Antibody design against the transcriptional antiterminator Rof

The target is Rof from Pleurocapsales: MSNYTPVSCELYDHLEAIATLKQECSLTYKQENGQWAKARGKIVDVYAADGADWCKLSDDTVIRLDQIEDFESN

The starting antibody Fv, numbered sequentially along each chain, is: VH: QVQLVESGGGSVQPGRSLRLSCEASGFTFSDYAMHWVRQPPGKGLEWVSSINSYGDRTAYADSVKGRFTISRDNARNSLYLQMNSLRLEDTAFYYCAKGKGGYSIYGSGFGYWGQGTLVTVSS VL: QSVLTQPPSASGTPGQRVTISCSGSSSNFENALMYWYQQLPGTAPKLLIYRDDDRPSGVPDRFSGSRSGTSASLAISGLRSEDEADYYCAARPSDPDKPPVFGTGTKVTVL

All structures and effects on binding here are computed predictions, not measurements.

Q: Does heavy-chain S53H/G102P leave the predicted affinity of the starting design, our first reference, intact?

A: No, predicted affinity drops, and the candidate has no reliable pose. In the reference, heavy-chain S53 hydrogen-bonds to target E10, while the G102 backbone bonds to target D70 and F71. Proline lacks a backbone NH and may disrupt that pairing, though the bulkier histidine could also contribute.

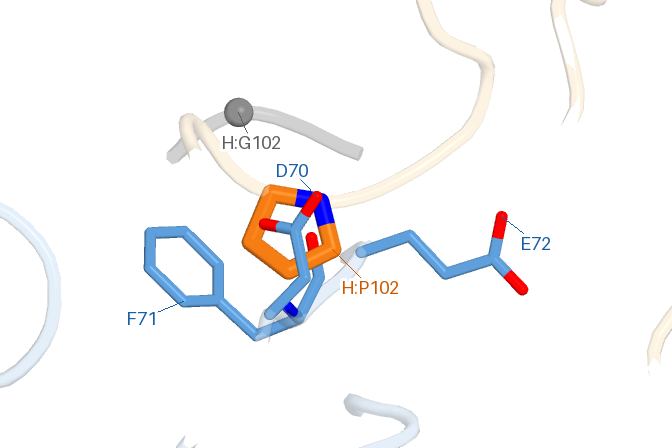
Heavy-chain G102P overlaid on the reference pose near target D70, F71 and E72, with the old side chain gray, the new one orange and target residues blue. The close-ups each come from a single predicted structure, whose polar contacts are dashed; the text follows the consensus of the predictions, so the two can differ.

Q: What is heavy-chain Y103K/light-chain S94R likely to do to binding?

A: Likely diminish it greatly. Heavy-chain Y103 lies against target E10, L11 and F71, and the light-chain S94 backbone bonds to target K30. The candidate cannot be placed with confidence. Lysine may be a poor substitute for a broad ring, and arginine may be repelled by target K30.

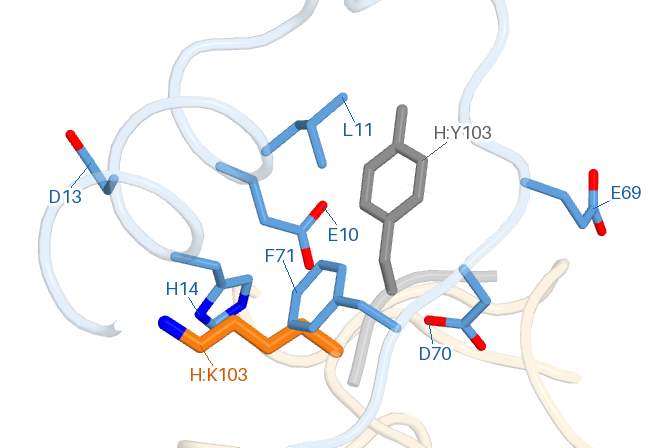
Heavy-chain Y103K overlaid on the reference pose near target E10, L11 and F71.

Q: Should I prioritize heavy-chain G107L/S108K when choosing which binders to make?

A: No, predicted binding falls steeply. In heavy-chain CDR3, G107 only grazes target E69, and S108 hydrogen-bonds to target D70. Lysine would seem to suit these acids, yet no dependable pose emerges. Two large side chains may simply crowd the loop.

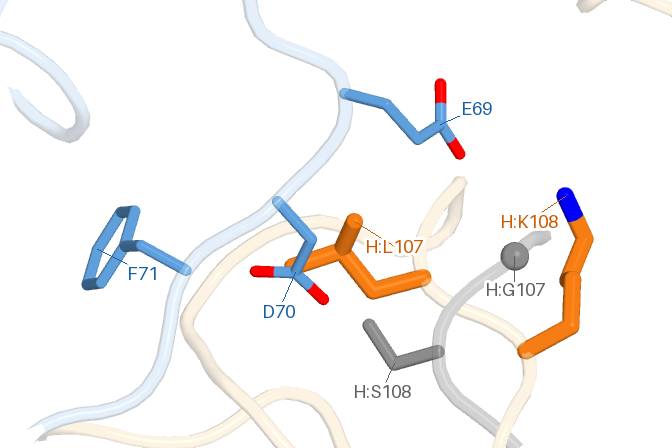
Heavy-chain G107L/S108K overlaid on the reference pose near target E69, D70 and F71.

Q: Does heavy-chain Y103H/Y106T preserve predicted affinity?

A: No, it drops sharply in the prediction, and the pose is uncertain. Histidine keeps a ring at heavy-chain 103, but a smaller, more polar one that may cover target L11 and F71 less well. Heavy-chain Y106 has no lasting target contact, although it could support the loop's shape.

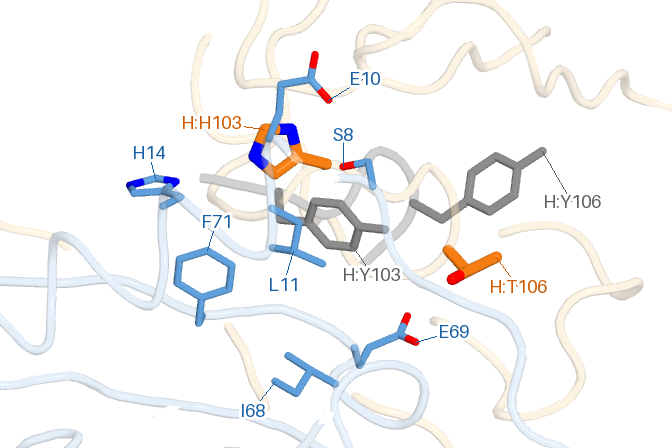
Heavy-chain Y103H/Y106T with target E10, L11 and F71.

Q: How is heavy-chain Y103L/S108R likely to affect binding?

A: It is likely to weaken it severely, and the model settles on no pose. Leucine is hydrophobic but lacks the flat face that heavy-chain Y103 offers target L11 and F71. Arginine, like lysine earlier, may be too long to replace the heavy-chain S108 bond to target D70.

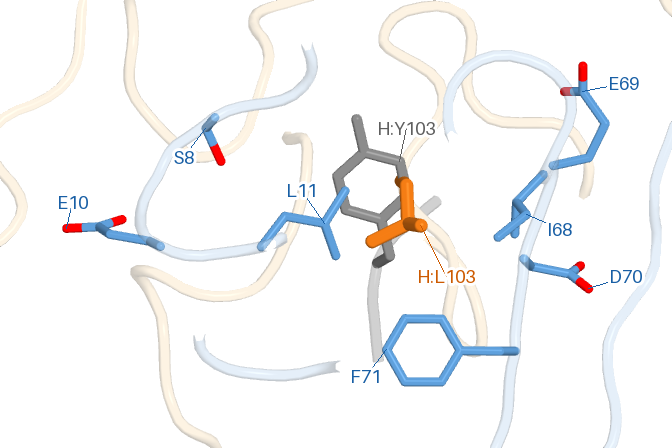
Heavy-chain Y103L with target E10, L11 and F71.

Q: Should I prioritize heavy-chain D31N/light-chain P96F?

A: Yes, predicted binding rises greatly, and this candidate becomes the reference. Light-chain P96 has no steady hold on the target, whereas F96 rests against target K30, W36, Q67, I68 and E69. An aromatic ring plausibly fills unused space beside the tryptophan. Heavy-chain 31 only brushes target H14 before and after, but neither replacement is tested alone. Elsewhere, heavy-chain Y103 gains packing on target D70, and light-chain N31 loses its bond to target Q35.

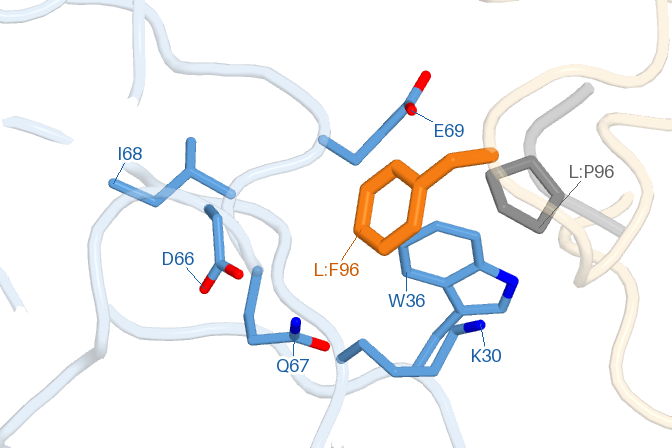
Light-chain P96F with target K30, W36, Q67, I68 and E69.

Q: Does heavy-chain S104H/light-chain Y50Q leave the new reference's predicted affinity intact?

A: No, predicted affinity falls a long way. Heavy-chain S104 fits against target E69 and D70 and hydrogen-bonds to both, while H104 bonds to the target D66 backbone instead. The light-chain framework replacement loses a bond to target E72. Despite some new contacts, heavy-chain G102 also loses its backbone bonds to target D70 and F71, suggesting that the larger histidine displaces the loop.

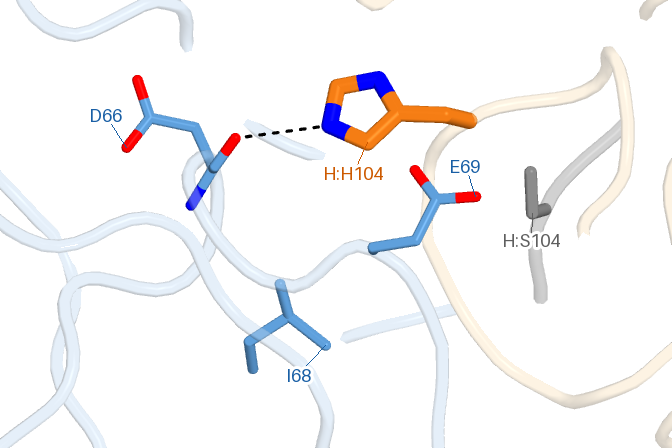
Heavy-chain S104H near target D66, I68 and E69, with the reference binder overlaid on the new pose.

Q: What is heavy-chain N31L/Y103K likely to do to binding?

A: Likely reduce it greatly. Heavy-chain L31 now packs against target H14 and A17, but K103 gives up the tyrosine's contacts with target E10, L11, D70 and F71 for a bond to the target D66 backbone. The pose shifts, and the salt bridge to target E72 passes from heavy-chain K100 to K98. The new contacts apparently do not make up for the old.

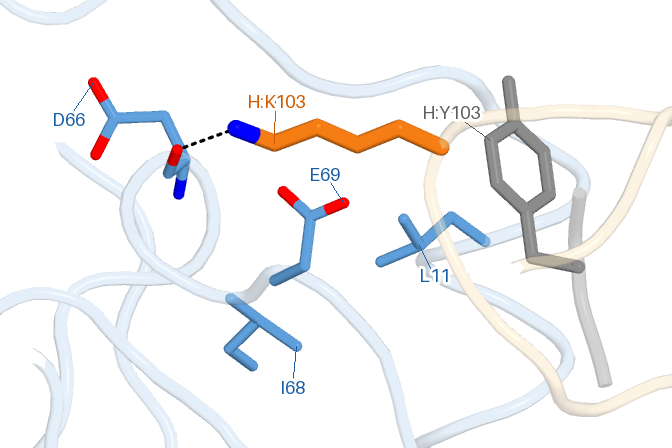
Heavy-chain Y103K near target L11, D66 and E69, with the reference binder overlaid on the new pose.

Q: Is light-chain R92Y/F96L worth prioritizing?

A: No, predicted binding is far weaker, with no trustworthy pose. Light-chain R92 and F96 both pack against target W36 and E69, and R92 also forms a salt bridge with that glutamate. Tyrosine cannot supply the charge, and leucine may fill the phenylalanine's space poorly. Either loss could matter.

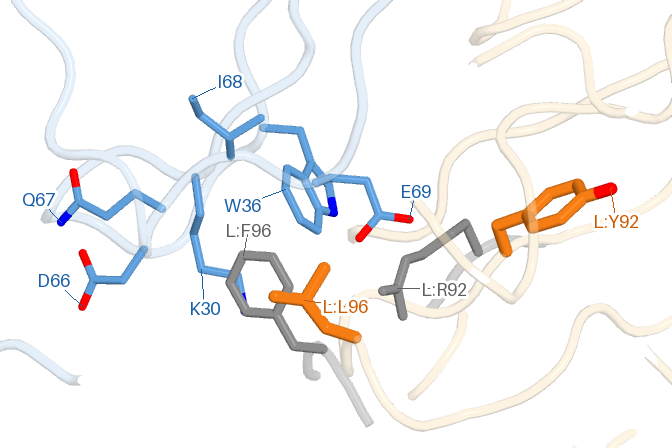
Light-chain R92Y/F96L with target K30, W36 and E69.

Q: Does predicted affinity survive light-chain P93M/S94V?

A: No, it drops heavily, and the model cannot place the antibody reliably. Light-chain P93 hardly meets target W36, and S94 bonds to target K30 through its backbone, which valine could also do. These contacts do not explain the result, though a change in loop shape might.

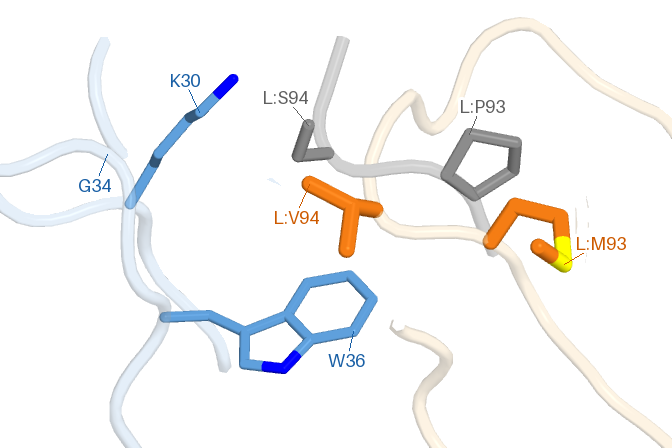
Light-chain P93M/S94V with target K30, G34 and W36.

Q: What is the likely effect of light-chain D54F/D95N on binding?

A: A large predicted loss, with the pose left in doubt. Light-chain D54 forms a salt bridge with target K38, and D95 lies just within reach of target K30. Both replacements remove a negative charge near a lysine, which probably suits this basic part of the target poorly.

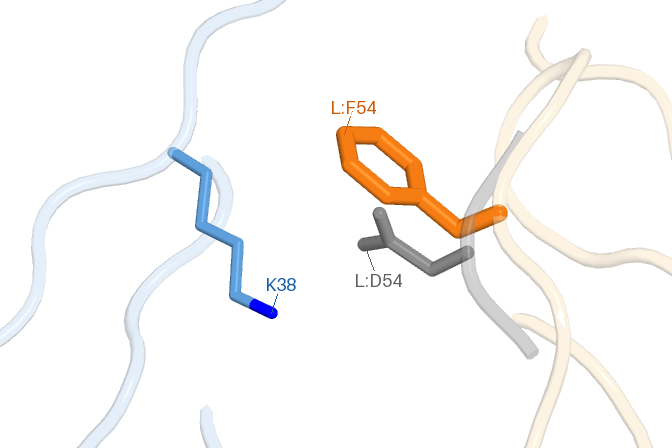
Light-chain D54F with target K38.

Q: Should heavy-chain Y54H/light-chain P93R be high on my list to make?

A: No, binding is predicted to fall sharply, and no convincing pose remains. Heavy-chain Y54 lies on target E10 and hydrogen-bonds to D13 in the same helix, a span that histidine may be too short to cover. Light-chain P93 has little contact with target W36, but arginine there could disturb its loop.

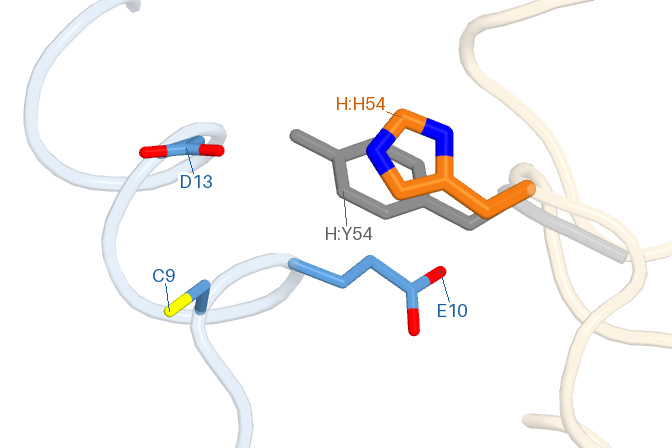
Heavy-chain Y54H overlaid on the reference pose near target C9, E10 and D13.

Q: Does heavy-chain Y54N/S104Q keep predicted affinity intact?

A: No, predicted affinity is much lower. Heavy-chain N54 keeps neither of the tyrosine's contacts with target E10 and D13, and heavy-chain N52 and S53 lose bonds to target E10 as well. Heavy-chain Q104 bonds to the backbone of target D66 and I68, leaving the serine's place at E69 and D70. As with histidine, the longer side chain seems not to fit there.

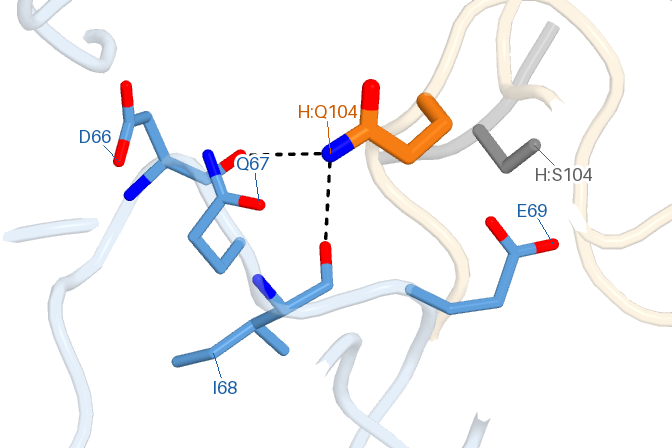
Heavy-chain S104Q near target D66, I68 and E69, with the reference binder overlaid on the new pose.

Q: What is heavy-chain Y103D/light-chain D53E likely to do to binding?

A: Likely diminish it greatly. Light-chain E53 keeps the aspartate's salt bridge to target K38. Heavy-chain D103 still touches target L11 and gains bonds to S8, but loses target E10, D70 and F71, while heavy-chain N52 and S53 lose bonds to target E10. A short acid is plausibly a poor match for a hydrophobic patch bordered by acids.

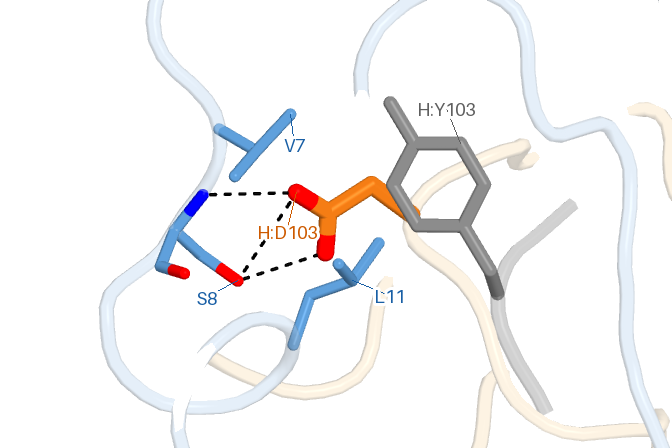
Heavy-chain Y103D near target V7, S8 and L11, with the reference binder overlaid on the new pose.

Q: Should I prioritize heavy-chain G102N/light-chain R92K?

A: Yes, predicted binding rises, making this candidate the reference. Heavy-chain N102 keeps the glycine's backbone bonds to target D70 and F71 and adds packing on F71. Light-chain K92 preserves the arginine's packing and its salt bridge to target E69, although light-chain F96 loses contact with target I68. Both replacements retain chemistry that the earlier proline and tyrosine lacked, but their shares of the gain are unknown.

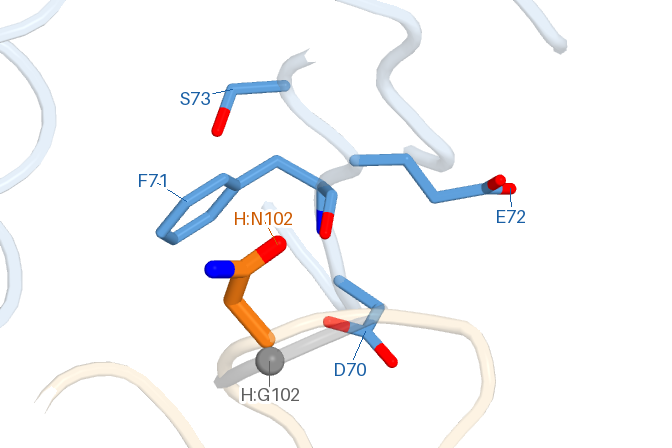
Heavy-chain G102N with target D70, F71, E72 and S73.

Q: Does heavy-chain N52G/light-chain P93L leave predicted affinity unchanged?

A: No, predicted affinity actually increases, and this candidate takes over as the reference. Heavy-chain N52 hydrogen-bonds to and packs against target E10, which G52 scarcely reaches. Light-chain L93 only skims target W36, as proline does, and light-chain N31 stops packing on target Q35. The contacts do not account for the gain; the loops may sit with less strain.

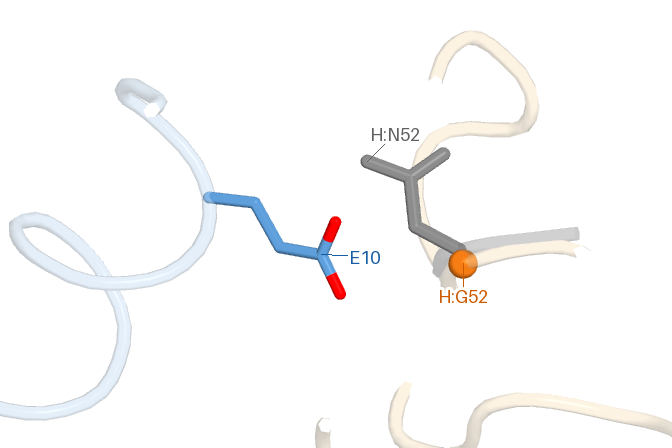
Heavy-chain N52G with target E10.

Q: How is heavy-chain S53K/Y103V likely to affect binding?

A: It is likely to weaken it greatly, and the pose becomes unreliable. Lysine could in principle pair with target E10, but may not fit where heavy-chain S53 bonds to it closely. Valine is probably too small to reproduce the packing of heavy-chain Y103 across target E10, L11, D70 and F71.

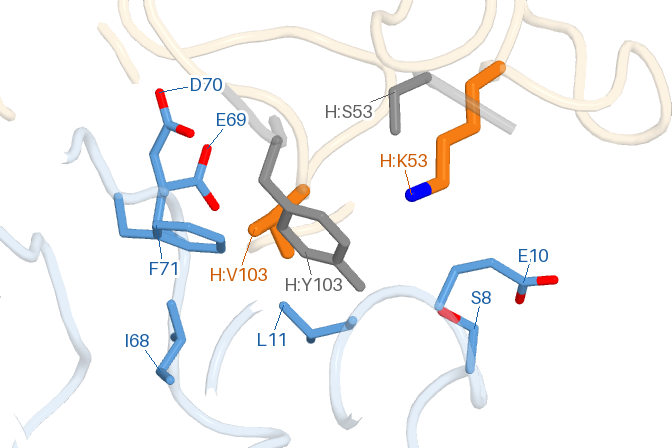
Heavy-chain S53K/Y103V with target E10, L11, D70 and F71.

The best design overall carries heavy-chain D31N/N52G/G102N and light-chain R92K/P93L/P96F. It has a confidently modelled interface and is predicted to bind far better than the start: VH: QVQLVESGGGSVQPGRSLRLSCEASGFTFSNYAMHWVRQPPGKGLEWVSSIGSYGDRTAYADSVKGRFTISRDNARNSLYLQMNSLRLEDTAFYYCAKGKGNYSIYGSGFGYWGQGTLVTVSS VL: QSVLTQPPSASGTPGQRVTISCSGSSSNFENALMYWYQQLPGTAPKLLIYRDDDRPSGVPDRFSGSRSGTSASLAISGLRSEDEADYYCAAKLSDFDKPPVFGTGTKVTVL

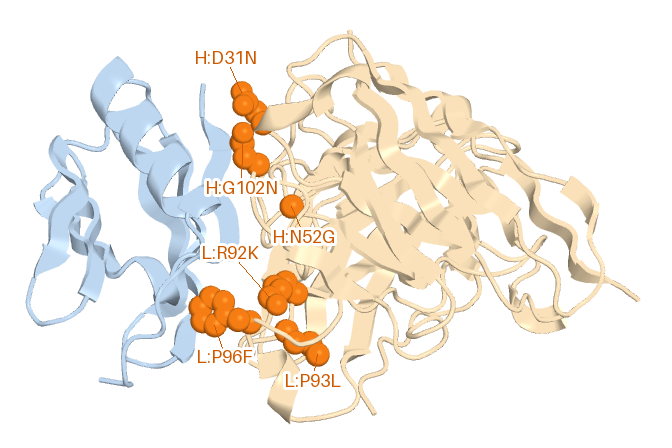
The final complex, with the target pale blue, the binder pale orange and side chains that differ from the start shown as orange spheres.

Against the target's E69–E72 strand, the predictions favor a heavy-chain CDR3 with a positive K100 for target E72, an N102 that keeps its backbone bonds, and a small, polar S104. They favor tyrosine at heavy-chain 103, spanning target L11 and F71, since every candidate replacing it fares far worse. At the target helix bearing E10 and D13, they favor heavy-chain S53, Y54 and R57, with glycine accepted at 52.

Around target W36, the predictions favor an aromatic ring at light-chain 96, a positive side chain at 92 to pair with target E69, and the retained L33 and S94. Light-chain R51 bonds to target S26 and T28, while the acids at light-chain 53 and 54 complement target K38.

The predictions disfavor candidates with proline at heavy-chain 102, large side chains at heavy-chain 53, 104 or 108, shorter ones at heavy-chain 54, or loss of charge at light-chain 54 or 92. Adding positive charge near the target's acids is not enough by itself. Because all replacements come in pairs, these preferences for single positions remain inferences.